Redesigning a minibinder against a bacterial IS200-like transposase domain

The starting design is a helical minibinder of 86 residues, modelled with its first helix lying across a face of a bacterial transposase IS200-like domain-containing protein. Its other helices and loops reach the surrounding surface.

Target sequence: MSRPLRIEYPGAFYHVMNRGTNFQKIFIEDADRREFLKLLGETSEIWKIRVHAYCLMDNHYHILIETPVIGLGRAMRHLNGVYTQRFNRKKKRDGALFRGRYRAILVQGDNYLLEIVRYIHMNPAKKREDTHALMNYPWSSNNYYLGKKGKPEWLITSSILNLFSTNINQQKALYKEFITDRIPDEIRRLYSQKKITSHRR

Starting binder sequence: MKKENFTISEIKEIVLILFFGLFDDEPRSPKEILESRLSDEILSRLESDFLEELVELAKEFYKEFEDSDDDEFQESIQERIDRFAR

All structures here are computed, and the effect of each mutation is inferred from the modelled interface rather than measured. Residues belong to the binder unless identified as the target's.

On helix 1, Phe19, Phe20 and Phe23 cover a patch that includes target His15, Met17, Ile105, Ile116 and Tyr119. Leu16 rests against target Tyr112, and Asp24 hydrogen-bonds to target His62, Tyr119 and Asn123. Arg37 on helix 2 meets target Met122, Phe65 on helix 4 meets target Arg103, and Ile77 on helix 5 meets target Ile105. Each mutant is compared with the parent sequence, meaning the best design so far.

The Lys3→Leu/Gln74→Met mutant should bind about as well as the parent sequence. Loop residue Lys3 only grazes target Ile196, and leucine finds no lasting partner. On helix 5, methionine settles against target Ala104, which glutamine merely brushes. The pose shifts and Leu38 loses a backbone hydrogen bond to target Arg128, so small gains and losses may cancel. Neither mutation is kept.

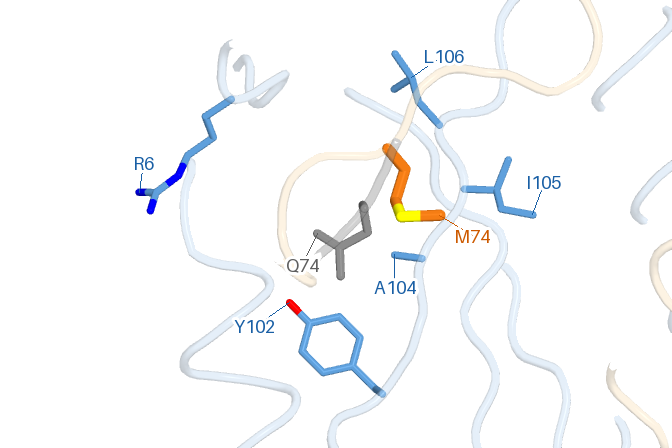
Gln74→Met near target Ala104 and Ile105, with the old side chain gray, the new one orange and target residues blue. These views use one predicted model apiece and draw its polar contacts as dashes; the discussion ignores those that don't recur across predictions.

Under Glu13→Met, interaction with the target is predicted to be essentially unaffected. This helix 1 glutamate lies against target Tyr112 and close to the like charge of target Glu115. Methionine removes that charge and still touches target Glu115, but gives up the tyrosine contact, while Arg37 loses its hydrogen bond to the target Met122 backbone. Any electrostatic relief seems to be offset, and Glu13 stays.

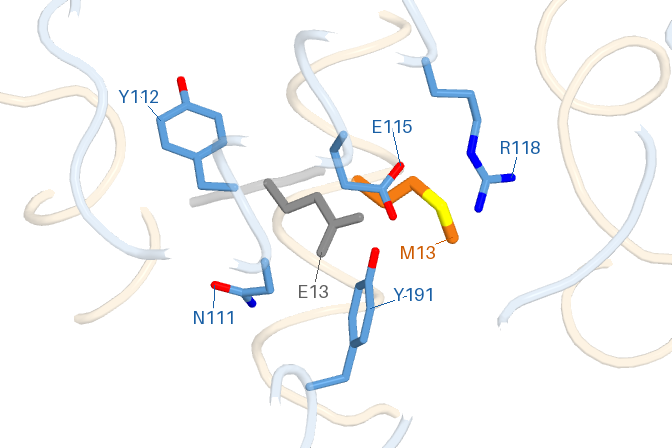
Glu13→Met with target Tyr112, Glu115 and Arg118.

Phe65→His leaves a weaker predicted binder. Phenylalanine lies against target Arg103 and hydrogen-bonds to it through the backbone, whereas the histidine mutant cannot be placed reliably on the target. Histidine has the same backbone, so the likelier loss is the larger, nonpolar ring, a good partner for an arginine side chain.

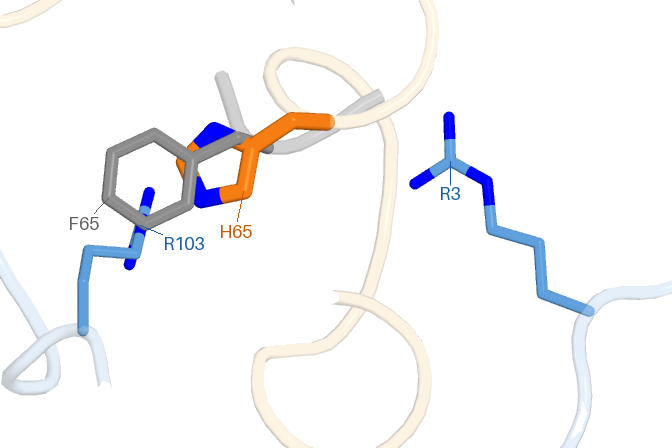
Phe65→His with target Arg3 and Arg103.

Following Lys12→Gln, predicted binding is greatly enhanced. Lysine on helix 1 scarcely reaches target Tyr112, but glutamine lies against it, and a neutral amide may be easier to bury there than a charged amine. The pose also shifts: Arg28 gains a hydrogen bond to the target Lys126 backbone and Gln74 meets target Pro4, although Phe20 loses its backbone bond to target Tyr119. The benefit may therefore extend beyond one contact. This mutant becomes the parent sequence.

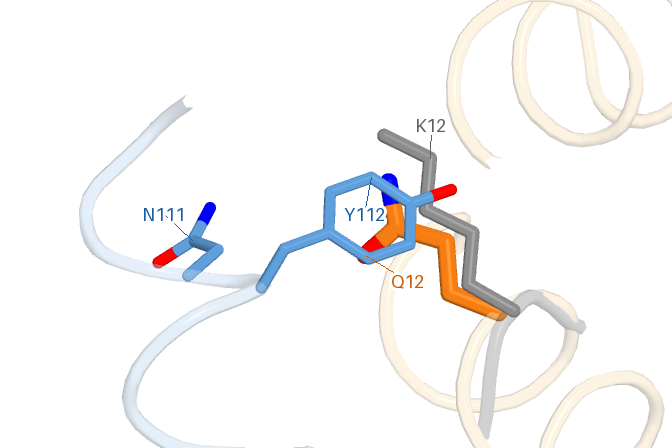
Lys12→Gln beside target Asn111 and Tyr112, with the old binder laid onto the new pose.

With Ser9→His/Phe20→Ser, modelled binding weakens sharply, and no dependable arrangement of the complex emerges. Ser9 has no steady contact in the parent sequence, while Phe20 nestles among target His15, Met17, Ile105, Ile116 and Tyr119. A small, polar serine would leave this largely hydrophobic pocket unfilled. That is the more plausible cause, though the paired mutations cannot be separated.

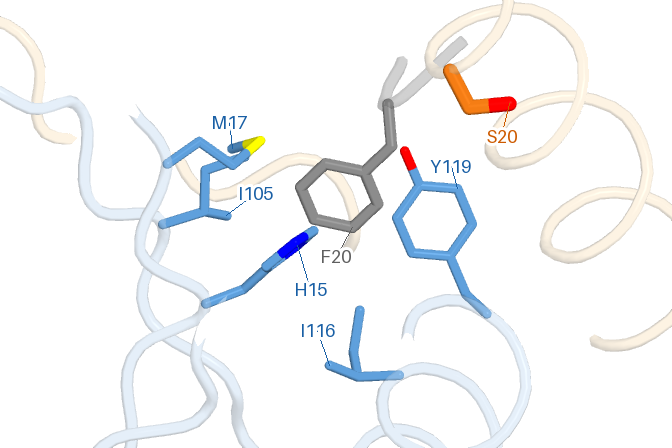
Phe20→Ser among target His15, Met17, Ile105, Ile116 and Tyr119.

The computed binding of Ser36→Tyr is judged worse than that of the parent sequence. This helix 2 serine hydrogen-bonds to the backbone of target Ala125 and touches target Lys127. Tyrosine spreads over target Lys127 and Arg128 but forfeits the hydrogen bond. The links from Leu38 to target Arg128 and from Asp70 to target Arg101 also disappear, suggesting that the ring is too bulky beside this target loop.

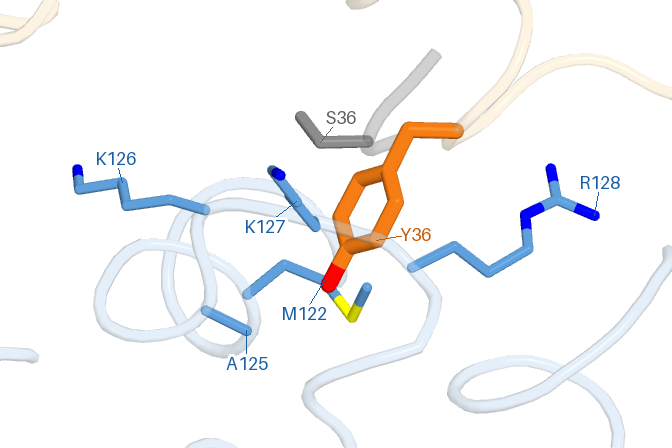
Ser36→Tyr beside the target loop from Ala125 to Arg128.

The Asp25→Leu mutant should bind less tightly than the parent sequence. Both side chains, in the loop after helix 1, touch the target's Phe23, so the direct contact does not explain the result. Elsewhere, Leu38 loses its bond to target Arg128 and Gln74 leaves target Pro4. Aspartate may better suit the loop's shape or the charge of nearby target Arg19.

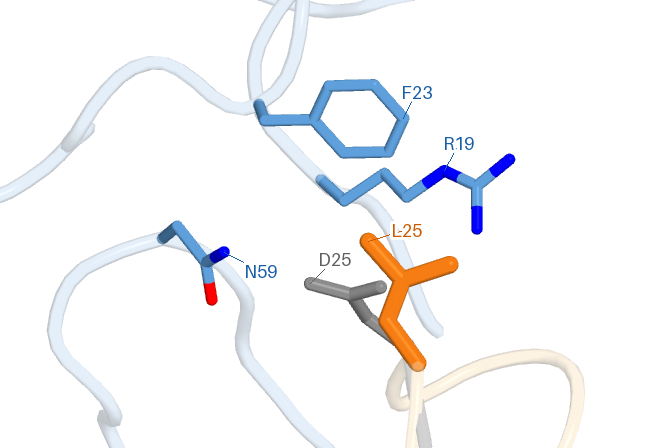
Asp25→Leu with target Arg19, Phe23 and Asn59.

Under Ile77→Gln, the interaction is predicted to be strongly disfavoured. Isoleucine on helix 5 makes a hydrophobic contact with target Ile105, and with glutamine the model finds no convincing placement for the binder. A polar amide is probably a poor match for this aliphatic surface, and it may also disturb the binder's own core.

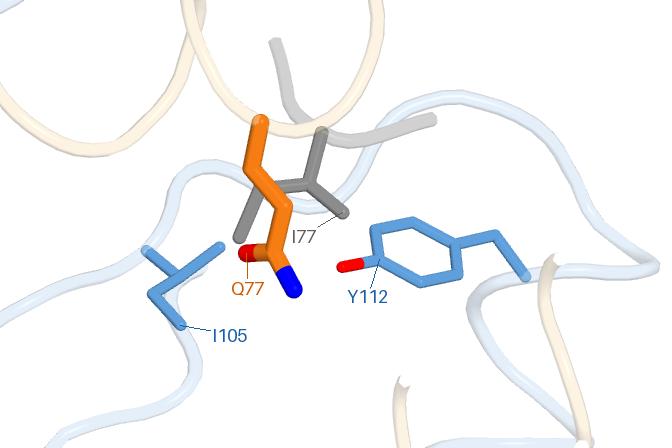
Ile77→Gln with target Ile105 and Tyr112.

Phe23→Leu/Gln78→Asp leaves a much weaker binder in the prediction. Phe23 covers target Met17, Asn18 and Arg19, with a backbone hydrogen bond to the arginine, while leucine only skims the area. On helix 5, aspartate still touches target Gln108 and Tyr112 but lacks the hydrogen bonds that Gln78 makes to both. Asp24 also loses its bond to target Asn123. Both replacements are smaller, and either could account for the decline.

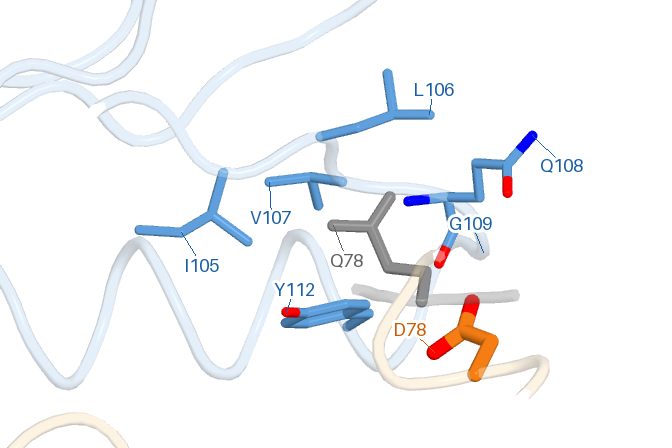
Gln78→Asp with target Val107, Gln108 and Tyr112.

Following Arg37→Ile, predicted binding is greatly reduced. Arginine reaches from helix 2 to hydrogen-bond with the backbone of target Met122 and Ala125. Isoleucine can donate no side-chain hydrogen bonds and merely leans on target Lys126, and the pose shifts. Those bonds appear to be worth more than relief from the like charge of target Lys126, even though Asp24 now forms a salt bridge with that lysine.

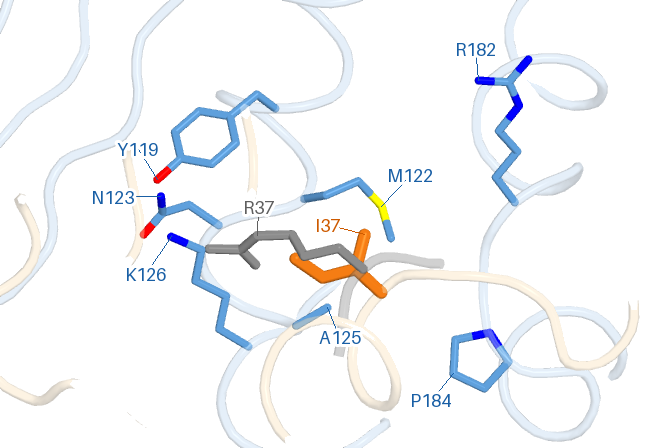
Arg37→Ile with target Met122, Ala125 and Lys126.

With Ser39→Asp, computed binding weakens markedly. This loop serine makes only glancing contact with target Asp181 and Arg182, and aspartate makes none that persists. Further away, Glu13 leaves target Glu115 and Gln74 leaves target Pro4. Repulsion from target Asp181 or a change in loop shape is possible, but the contacts do not account for so large an effect.

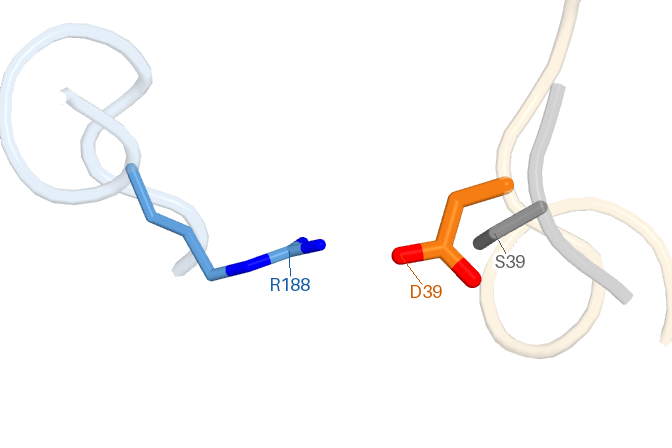
Ser39→Asp and target Arg188, with the old binder laid onto the new pose.

In the model, binding of Ser36→Val/Gln74→Ser is judged roughly equivalent to that of the parent sequence, which is retained. Valine fits against target Ala125 and Lys127 without serine's hydrogen bond, and residue 74 trades target Pro4 for target Ile105 and Leu106. Leu38 again loses its bond to target Arg128. Since the Tyr36 mutant lacks these same bonds, size may be what sets it apart, although Ser74 could be compensating here.

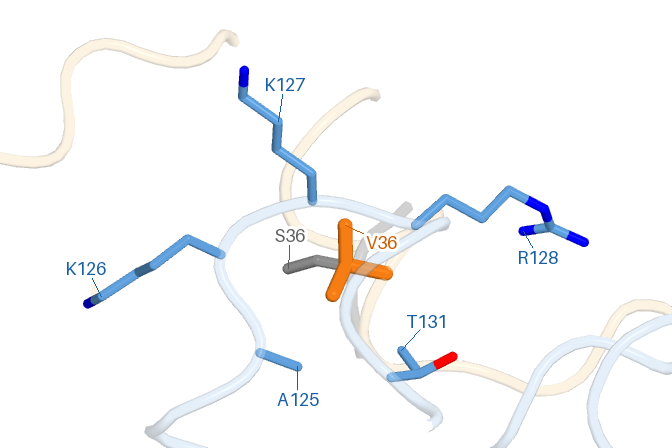
Ser36→Val with target Ala125, Lys127 and Arg128.

The Gln12→Asn mutant should bind less tightly than the parent sequence. Asparagine keeps the amide but is one methylene shorter, and it no longer holds contact with target Tyr112. The salt bridge from Asp70 to target Arg101 is also lost. Taken with the lysine result, this suggests that position 12 needs reach as well as neutrality.

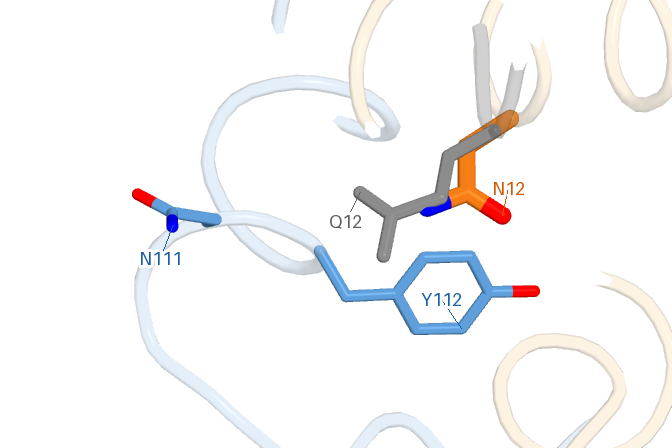
Gln12→Asn beside target Asn111 and Tyr112.

Under Phe20→Leu, the modelled interaction is favoured. Leucine gives up target Ile105 and Ile116 but keeps target His15, Met17 and Tyr119, and the backbones of both Leu20 and Gly21 now hydrogen-bond to that tyrosine. Unlike serine, leucine preserves hydrophobic packing, and its smaller size may let helix 1 sit closer. Leu20 joins Gln12 in the parent sequence.

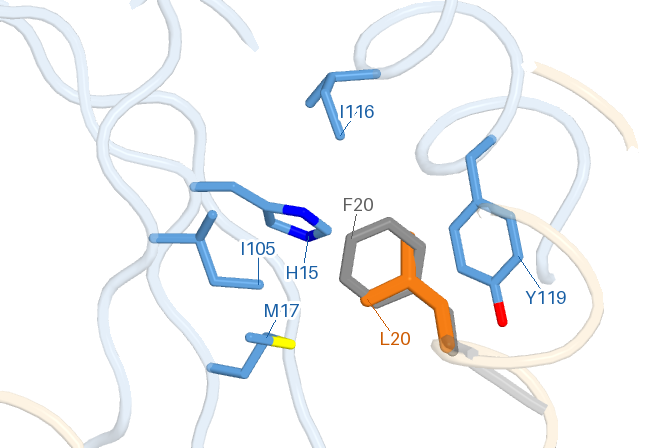
Phe20→Leu among target His15, Met17, Ile105, Ile116 and Tyr119.

Asp82→Glu leaves a weaker predicted binder. Aspartate on helix 5 hydrogen-bonds to target Tyr112, whereas glutamate finds no steady partner, and Gln12 loses its contact with the same tyrosine. The charge is unchanged, so the extra methylene probably carries the carboxylate out of position.

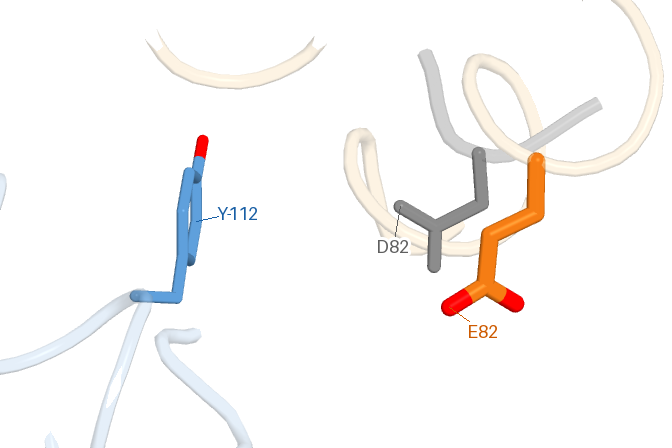
Asp82→Glu with target Tyr112.

Following Leu16→Pro, predicted binding is sharply reduced. In this parent sequence leucine contacts target Ile116, while proline touches target Tyr112 instead. Proline lacks a backbone NH and probably distorts helix 1. Consistent with a wider disturbance, Gly21 loses its bond to target Tyr119, and Asp70 and Glu72 part from target Arg6 and Arg3, respectively.

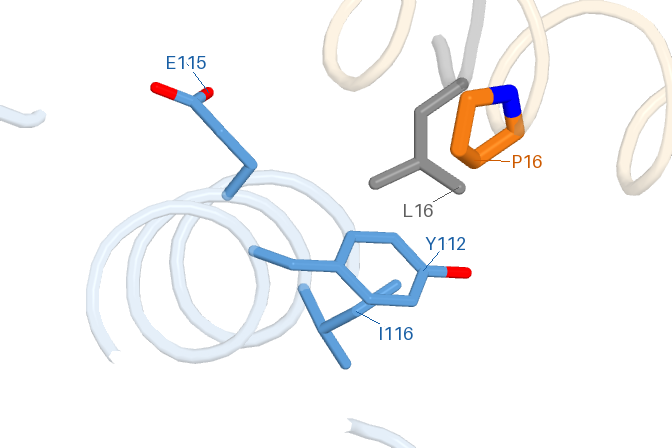
Leu16→Pro with target Tyr112, Glu115 and Ile116.

With Glu72→Lys/Phe73→Ile, predicted binding improves. Glu72 forms a salt bridge with target Arg3 and Phe73 has no lasting target contact, and neither new loop residue holds on to the target. Instead the pose shifts. The binder's Phe23 leaves target Asn18 for target His15, Arg103 and Ala104, while Leu20 leaves target Met17 and Gly21 loses its bond to target Tyr119. The gain seems indirect and cannot be assigned to either mutation alone. Both are kept.

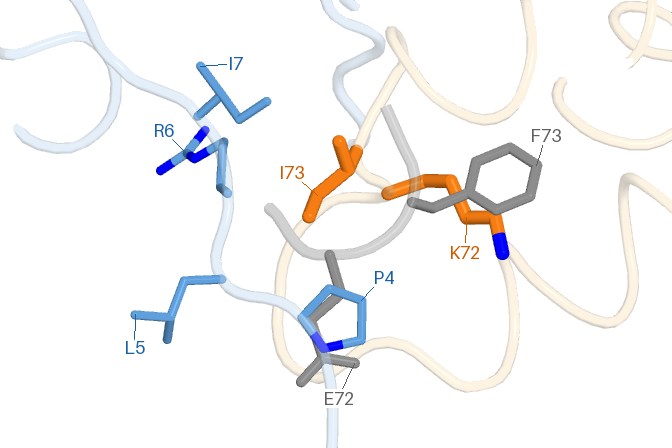
Glu72→Lys/Phe73→Ile with target Pro4, Leu5, Arg6 and Ile7, the old binder laid onto the new pose.

The best design overall thus carries Lys12→Gln/Phe20→Leu/Glu72→Lys/Phe73→Ile. It is predicted to bind far better than the starting design, with a confidently modelled interface.

Final binder sequence: MKKENFTISEIQEIVLILFLGLFDDEPRSPKEILESRLSDEILSRLESDFLEELVELAKEFYKEFEDSDDDKIQESIQERIDRFAR

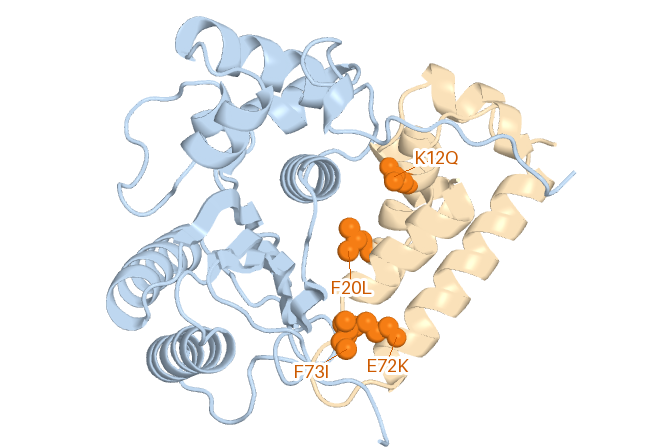
The whole final complex, with the target pale blue, the binder pale orange and side chains that differ from the start as orange spheres.

The predictions favour a hydrophobic centre on helix 1, facing target His15, Met17, Ile105 and Tyr119. Leucine serves better than phenylalanine at position 20, while the broad ring of Phe23 seems worth keeping, although it was changed only in a pair. Phe19 and Phe65 flank target Ile105 in the final model, and position 77 also prefers a nonpolar side chain.

Around this centre, the predictions favour polar groups of the proper length. Target Tyr112 is met by Gln12, Leu16, Gln78 and Asp82, with Gln12 also hydrogen-bonding to target Asn111. Target Tyr119 is engaged by Asp24 and by the long, hydrogen-donating Arg37. Asp25 ends in a salt bridge with target Arg99, and positions 13 and 74 appear more tolerant. The changes to avoid are polar residues in the hydrophobic centre, proline within helix 1, a bulky ring at 36, aspartate at 39, leucine at 25, and shortening the amide at 12 or lengthening the acid at 82.